Mutations in a minibinder against an R3H domain-containing protein

The binder covers a largely helical surface of the target, an R3H domain-containing protein from a bacterium of division WOR-3. Leucine, methionine, valine and isoleucine side chains form a nonpolar patch there, bordered by polar residues and loops. All structures and outcomes described here come from computation, and no affinity has been measured.

Target sequence: MAQNETGERPVSGNGPTEVTQQPQKGPTPESVPAQVEKTKPDEPTAVRQTLQKLVNMVGIKAKIEVTERENAYYANIKARHSNGLLIGHRGGTLRSLQYLTRLIVKQEYPNALPITVDVSGYRLRRENFLRKKATAVARIVLETQREMALDLLTEKEMEIVRQALKPMAGIRVYALGTGTRRNVIIAPIAES

Starting binder sequence: MKISKEDLEFLLKVIEEAAEEYYEENGSSGDPNPMEVVEAYLKKRGLKGELERAKAVFKKLEKF

A model of the two together, with the target as the first chain:
Amino acid sequence: MAQNETGERPVSGNGPTEVTQQPQKGPTPESVPAQVEKTKPDEPTAVRQTLQKLVNMVGIKAKIEVTERENAYYANIKARHSNGLLIGHRGGTLRSLQYLTRLIVKQEYPNALPITVDVSGYRLRRENFLRKKATAVARIVLETQREMALDLLTEKEMEIVRQALKPMAGIRVYALGTGTRRNVIIAPIAES
Amino acid sequence: MKISKEDLEFLLKVIEEAAEEYYEENGSSGDPNPMEVVEAYLKKRGLKGELERAKAVFKKLEKF
């Protein structure tokens, strides 16, 4: 089922070529014979196994699916319960899981493709939530002609907001502070 | 070499805090190594016990 969707191809390109994934016979003549499936899995399997162990250790039952998109891995955690625990405040836990997974995988695969970790489409839902909230706040700003704080947002999230508000005349968006999360303000365009 | 749930939750929380501080100080440039930013974050605050705990958990993860 998952391997049948057009968006979950086993490899990038036009077809499943994991058959070529007969693991590279490394120059490891030690006790690792030609059936090298258990001692060093391929990269997407290593990503899935690593993330599965981390999720298991936090006590959450979930299925992990890894797909390759645009020369990067997308690892999606599918849990029926406790998604909030995996996501954390503003996605902070999810991002920490992503960093830790990257660290662990790169120990055995130094040139591994970039890894993105998501939980049941949280990133998409977060983006949609931000678009709706920004639009609603912007309408209030236009009615009252008073600026309003939106949220603490990353640069990527601010860009989502800017694009969502682009069709609305009379609105400007700016951020206060420094760092990766800044207080984003939606304001009327001033008429000195 | 067993990592407890509590140790993993500790590490995930401190990674989040350290990465957030790193980006506040350095902007969005780079993709920080979580081990490096955690050590710098805890050293800056003189949190020696937490630093030793984080190092121990990272070391256990080498055999993960």

The binder has 64 residues and three helices. Its first helix runs across the target from Val58, past Ser96 and Tyr99, to the loop around Thr180. Its second and third helices meet target Leu103, and its last residue lies beside target Leu54 and Met57. Each round mutates the binder and compares the result with the parent sequence, the best design up to that point.

Round 1. Changing glutamate 24 to aspartate and phenylalanine 64 to methionine is predicted to weaken binding. In the first helix, Glu24 reaches target Gly179, whereas the shorter aspartate finds no lasting partner. At the C-terminus, Phe64 rests against target Thr50, Lys53, Leu54, Met57 and Ile104, with a backbone hydrogen bond to Lys53. Methionine loses Thr50, Leu54 and the hydrogen bond, perhaps because a flexible chain fills the site less well than a flat ring. The parent sequence is kept.

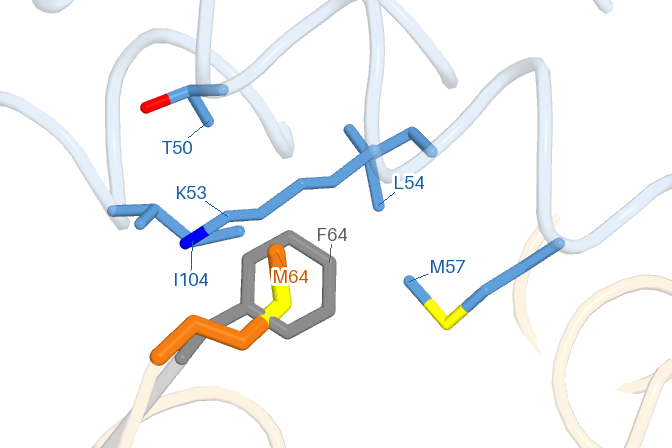
Phenylalanine 64 to methionine beside target Lys53, Leu54, Met57 and Ile104, with the old side chain in gray, the new one in orange and target residues in blue. Each close-up shows one of several predicted models, with close polar atoms joined by dashes; the description keeps to bonds found in a majority of the models.

Round 2. With leucine 11 to alanine and phenylalanine 64 to leucine, predicted affinity decreases sharply. Leu11, in the first helix, lies against target Leu100, which alanine only grazes. Leu64 keeps the hydrogen bond to target Lys53 but gives up Thr50 and Met57. The binder also shifts: its Leu12 moves onto target Leu100, its Tyr23 engages target Arg95, and its Pro34 leaves target Leu103. Both mutations remove nonpolar bulk, which may explain the movement.

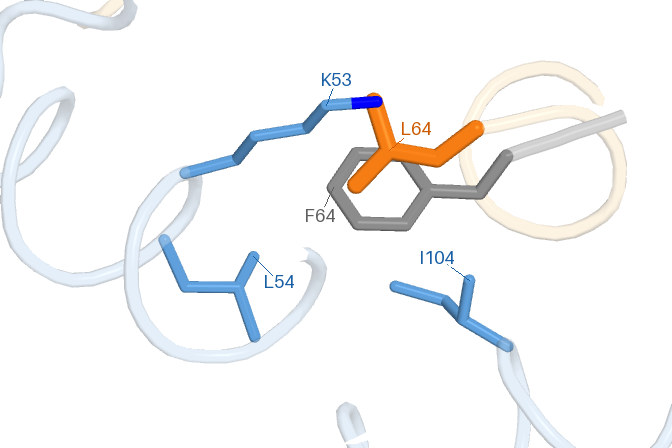
Phenylalanine 64 to leucine near target Lys53, Leu54 and Ile104, with the old binder superimposed on the new pose.

Round 3. Serine 4 to aspartate, together with phenylalanine 64 to glutamate, makes the design far less likely to bind, by the model. The variant cannot be placed reliably on the target, so its contacts are unknown. Ser4, in the N-terminal loop, only brushes target Met57 in the parent sequence. The more plausible cause is position 64, where a charge replaces a ring among mostly nonpolar neighbors.

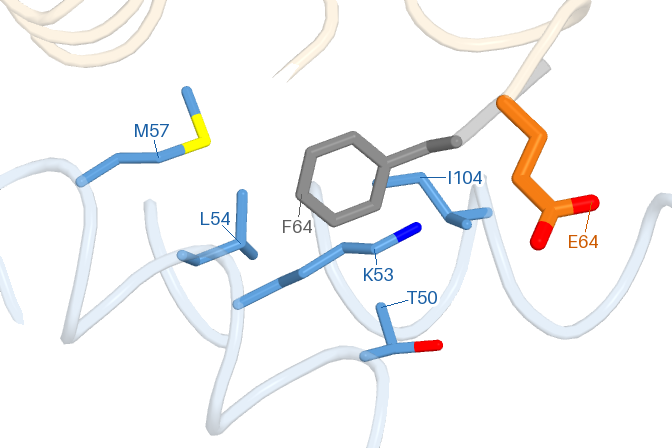
Phenylalanine 64 to glutamate, shown with target Thr50, Lys53, Leu54, Met57 and Ile104.

Round 4. Mutating leucine 8 to alanine and aspartate 31 to serine is expected to hurt binding severely. The position of the binder becomes uncertain. In the parent sequence, Leu8 of the first helix covers target Leu54, Met57 and Val58, and Asp31, in the following loop, forms a salt bridge with target Arg102. Alanine is probably too small to cover that patch, and serine has no charge to pair with arginine. Either loss could account for the result.

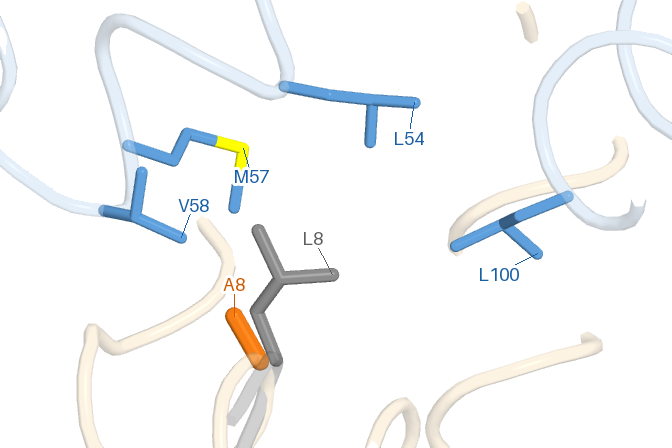
Leucine 8 to alanine near target Leu54, Met57, Val58 and Leu100, with the variant overlaid on the earlier pose.

Round 5. The combination of leucine 11 to glutamine and glutamate 24 to aspartate is predicted to impair binding. Polar Gln11 does not hold the contact with target Leu100. Asp24 this time stays against target Gly179 and hydrogen bonds to the backbone of Thr180, while binder Phe64 loses target Thr50. Since the aspartate gains an interaction, the missing leucine pairing is the likelier cause, although the mutations are not separated.

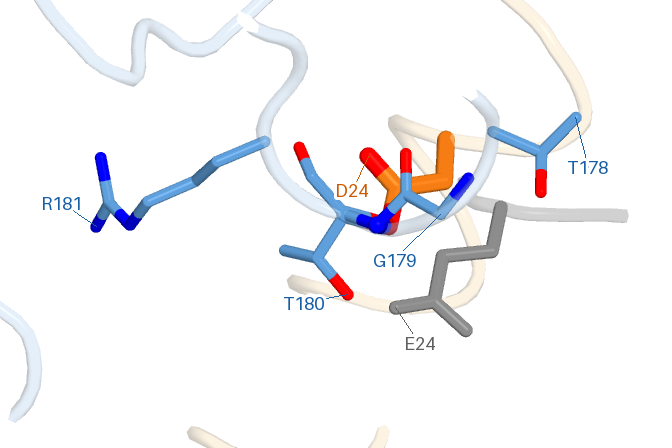
Glutamate 24 to aspartate beside target Thr178, Gly179, Thr180 and Arg181.

Round 6. Predicted affinity decreases steeply on changing leucine 12 to isoleucine and glutamate 16 to glutamine. Both positions lie in the first helix, and both have a backbone hydrogen bond to target Ser96 in the parent sequence. Ile12 keeps that bond but trades target Leu97 for Thr93. Gln16 stays against target Gly92 and loses its bond. Binder Leu11 and Leu61 also come away from target Leu100, suggesting that even conservative changes here can disturb how the helices sit.

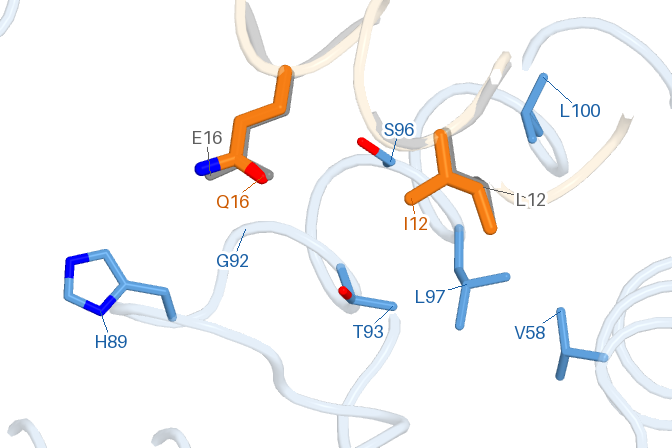
Leucine 12 to isoleucine and glutamate 16 to glutamine, with target residues including Gly92, Thr93, Ser96 and Leu97.

Round 7. Isoleucine 3 to leucine and methionine 35 to tryptophan leave predicted binding about the same. In the N-terminal loop, leucine meets target Met57 as isoleucine does. In the second helix, Met35 touches target Leu103, but tryptophan makes no consistent contact. Binder Lys5 also loses target Val58, and binder Phe64 loses target Thr50. These contacts appear dispensable in this setting, but with no predicted gain the parent sequence stays.

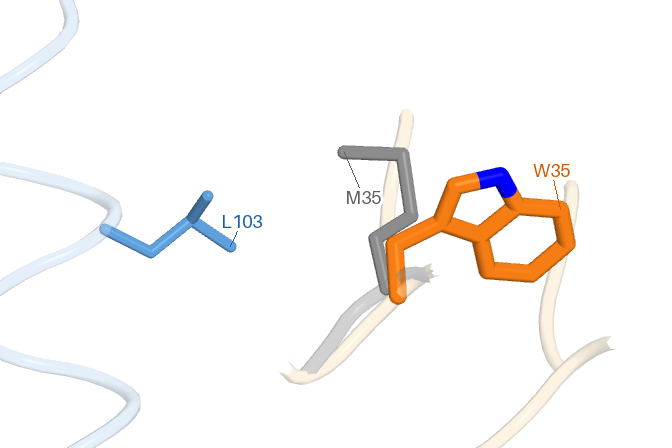
Methionine 35 to tryptophan, shown with target Leu103.

Round 8. A variant carrying isoleucine 15 to phenylalanine and glutamate 62 to threonine is much less likely to bind, by the model. No dependable arrangement of the complex emerges. In the parent sequence, Ile15 of the first helix sits among target Ser96, Tyr99 and Leu100, while Glu62 of the third helix has only a glancing contact with target Gln107. A rigid ring may not fit the space that isoleucine occupies.

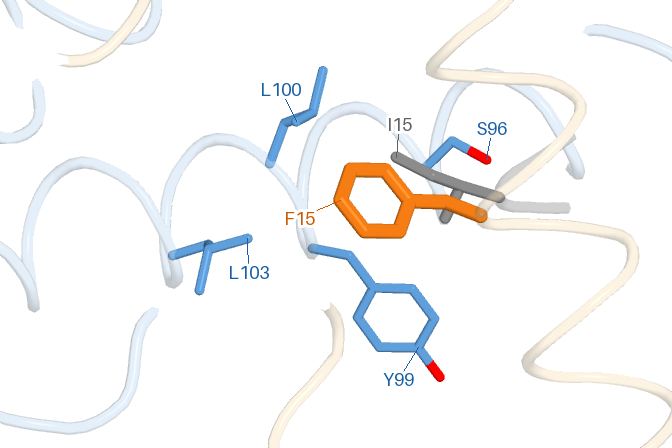
Isoleucine 15 to phenylalanine among target Ser96, Tyr99, Leu100 and Leu103.

Round 9. Leucine 11 to phenylalanine, paired with proline 34 to threonine, is predicted to weaken binding greatly. The model does not settle on a binding position. Pro34 of the second helix normally lies against target Tyr99 and Leu103, and threonine replaces its nonpolar ring with a more polar group. Phe11 may also be too bulky beside target Leu100. With the earlier alanine and glutamine variants, this hints that position 11 needs both the size and the nonpolar character of leucine.

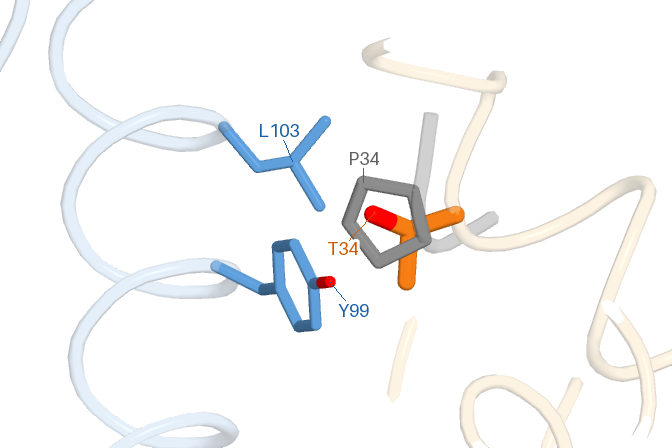
Proline 34 to threonine next to target Tyr99 and Leu103.

Round 10. Changing phenylalanine 58 to isoleucine and phenylalanine 64 to asparagine is expected to hurt binding badly. The placement is again too uncertain to read contacts from. Binder Phe58, in the third helix, meets target Leu103 in the parent sequence, and isoleucine has a shorter reach. Small, polar asparagine is probably a poor substitute for the ring that covers target Leu54, Met57 and Ile104.

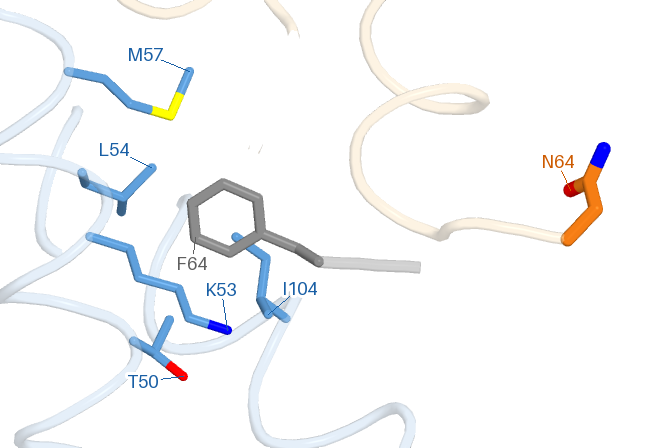
Phenylalanine 64 to asparagine near target Lys53, Leu54, Met57 and Ile104, with the variant overlaid on the earlier pose.

Round 11. With isoleucine 15 to histidine and phenylalanine 64 to tyrosine, the model predicts a large decrease in affinity. It finds no trustworthy complex. Histidine brings a polar ring to the space beside target Tyr99 and Leu100, and, like phenylalanine, it lacks the aliphatic shape of isoleucine. Tyrosine adds only a hydroxyl at position 64. That group might be unwelcome near target Leu54 and Ile104, but the histidine could equally explain the result.

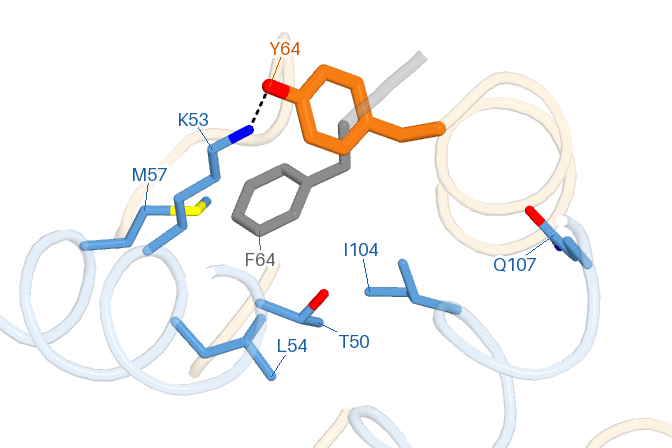
Phenylalanine 64 to tyrosine, with target residues including Lys53, Leu54, Met57, Ile104 and Gln107.

Round 12. Together, serine 4 to isoleucine and glutamate 16 to phenylalanine are predicted to impair binding severely. The binder has no well-defined position. Ser4 contributes little contact in the parent sequence, whereas Glu16 lies against target Gly92 and has the hydrogen bond to Ser96. Glycine lets a partner approach the target backbone closely, so a large ring may be hard to accommodate. The glutamine variant suggests that charge could matter too.

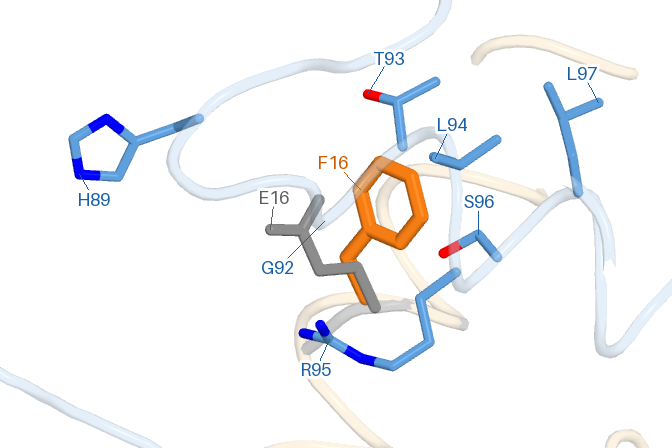
Glutamate 16 to phenylalanine near target His89, Gly92, Arg95 and Ser96, with the variant overlaid on the earlier pose.

Round 13. Mutating lysine 5 to arginine and glutamate 62 to leucine is predicted to strengthen binding. Early in the first helix, arginine keeps the contact that lysine makes with target Val58 and adds a hydrogen bond to its backbone. Where Glu62 only skims target Gln107, leucine settles against Leu103, Ile104 and Gln107. Binder Phe58 gains target Leu100, while binder Phe64 loses target Thr50. The new hydrogen bond and the wider nonpolar coverage may both contribute, and both mutations enter the parent sequence.

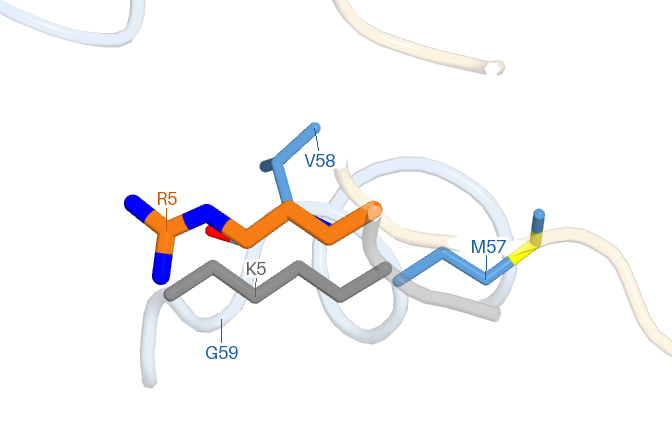
Lysine 5 to arginine beside target Met57, Val58 and Gly59.

Round 14. Leucine 11 to phenylalanine and glutamate 16 to threonine make the updated parent sequence far less likely to bind, by the model. The variant has no reliable docking position. As in round 9, the ring at position 11 may crowd target Leu100. Threonine is short, uncharged and less favorable in a helix, so it may not reproduce the fit of glutamate at target Gly92 and Ser96.

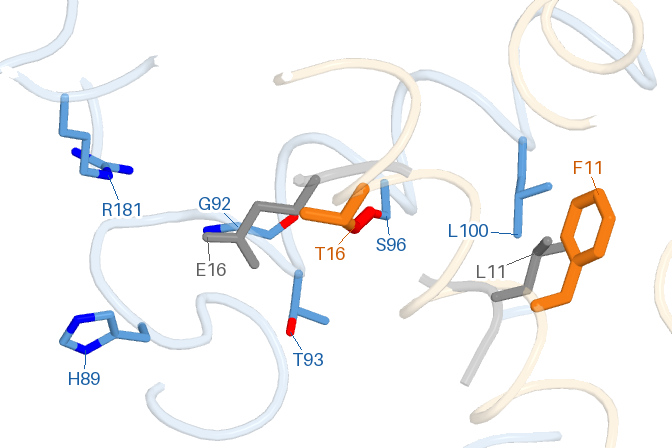
Glutamate 16 to threonine and leucine 11 to phenylalanine, with target residues including Gly92, Ser96, Leu100 and Arg181.

Round 15. Predicted affinity decreases greatly with leucine 12 to methionine and asparagine 33 to proline. Met12 keeps target Ser96 and Leu97 and also reaches Leu100. Loop position 33 remains at the fringe of target Leu103, while binder Asp31 gains a salt bridge with target Lys106 and binder Pro32 meets target Arg102. However, binder Leu8, Ile15 and Glu16 lose target Val58, Ser96 and Gly92, respectively. The added contacts appear not to make up for a looser first helix.

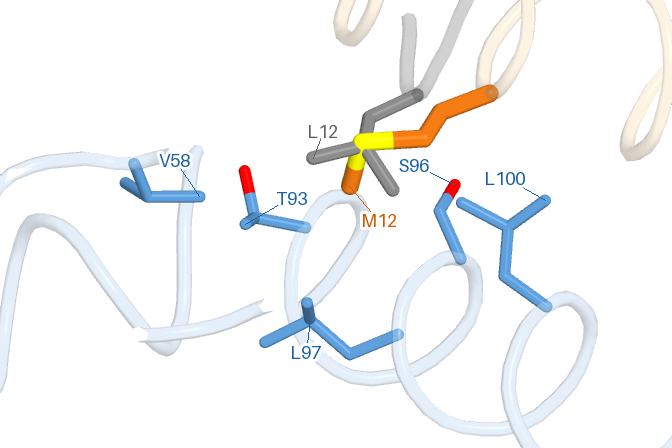
Leucine 12 to methionine among target Val58, Thr93, Ser96, Leu97 and Leu100.

Round 16. Changing glutamate 20 to valine and leucine 62 to tyrosine is expected to hurt binding considerably. In the current parent sequence, Glu20 of the first helix forms salt bridges with target Arg95 and Arg181 and a hydrogen bond to Thr180. Valine can make none of these and only grazes Thr180. Tyr62 keeps target Leu103 and Gln107 but loses Ile104. The lost charge pairing and a poorer nonpolar fit are both plausible causes.

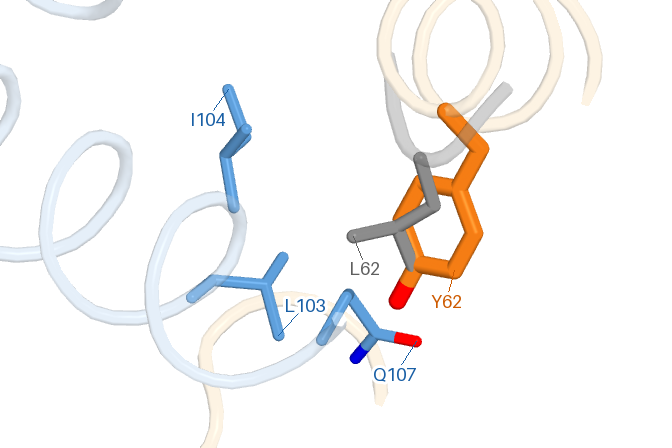
Leucine 62 to tyrosine next to target Leu103, Ile104 and Gln107.

Round 17. The pairing of leucine 12 to tyrosine with glutamate 20 to alanine is predicted to weaken binding markedly. The model cannot locate the binder with confidence. Alanine, like valine, offers no charge to target Arg95 and Arg181. Tyrosine puts a large ring where leucine meets target Ser96 and Leu97. Taken with the isoleucine and methionine variants, this suggests that position 12 is sensitive to shape.

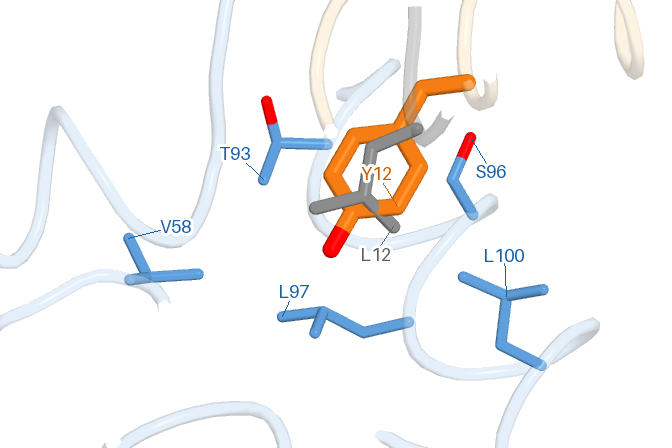
Leucine 12 to tyrosine, shown with target Val58, Thr93, Ser96, Leu97 and Leu100.

Round 18. Tyrosine 23 to histidine, combined with proline 32 to isoleucine, is predicted to improve binding. His23, late in the first helix, hydrogen bonds to target Tyr99 as the tyrosine does. Ile32, in the following loop, lies against the same target residue as the proline does. The partners are unchanged, so the contacts do not explain the gain. Both mutations are carried forward.

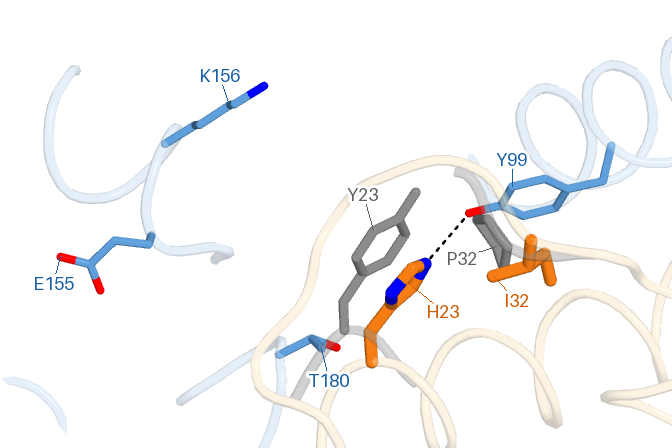
Tyrosine 23 to histidine and proline 32 to isoleucine, with target Tyr99, Glu155, Lys156 and Thr180.

The best design overall is that of round 18, with Arg5, His23, Ile32 and Leu62 as its changes from the start. It is more likely to bind than the starting design, by the model, and its interface is predicted with confidence.

Final binder sequence: MKISREDLEFLLKVIEEAAEEYHEENGSSGDINPMEVVEAYLKKRGLKGELERAKAVFKKLLKF

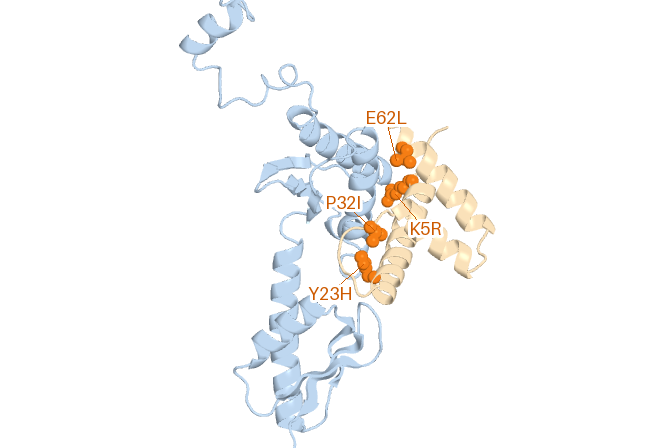
The whole final complex, with the target in pale blue, the binder in pale orange and side chains that differ from the start as orange spheres.

Because mutations come in pairs, preferences at single positions are inferences. The predictions favor a closely fitted nonpolar core, with binder Leu8 on target Leu54, Met57 and Val58, and binder Leu11, Leu12 and Ile15 around target Ser96, Leu97, Tyr99 and Leu100. They favor extending it over target Leu103 and Ile104 with binder Pro34, Phe58 and Leu62, and ending it with binder Phe64 against target Leu54 and Met57.

Around that core, the predictions favor arginine at binder position 5 for the backbone of target Val58, glutamate at 16 beside target Gly92, and aspartate at 31 for target Arg102. Target Tyr99 suits a hydrogen-bonding ring at binder position 23 and a nonpolar side chain at 32. Glutamate at binder position 20 also fares better than the nonpolar alternatives, although its salt bridges are not among the final design's steady contacts. Binder positions 3 and 35 appear more tolerant. The predictions argue against rings at binder positions 11, 12, 15 and 16, against shrinking the core leucines or making them polar, and against replacing Phe64, even with another nonpolar residue.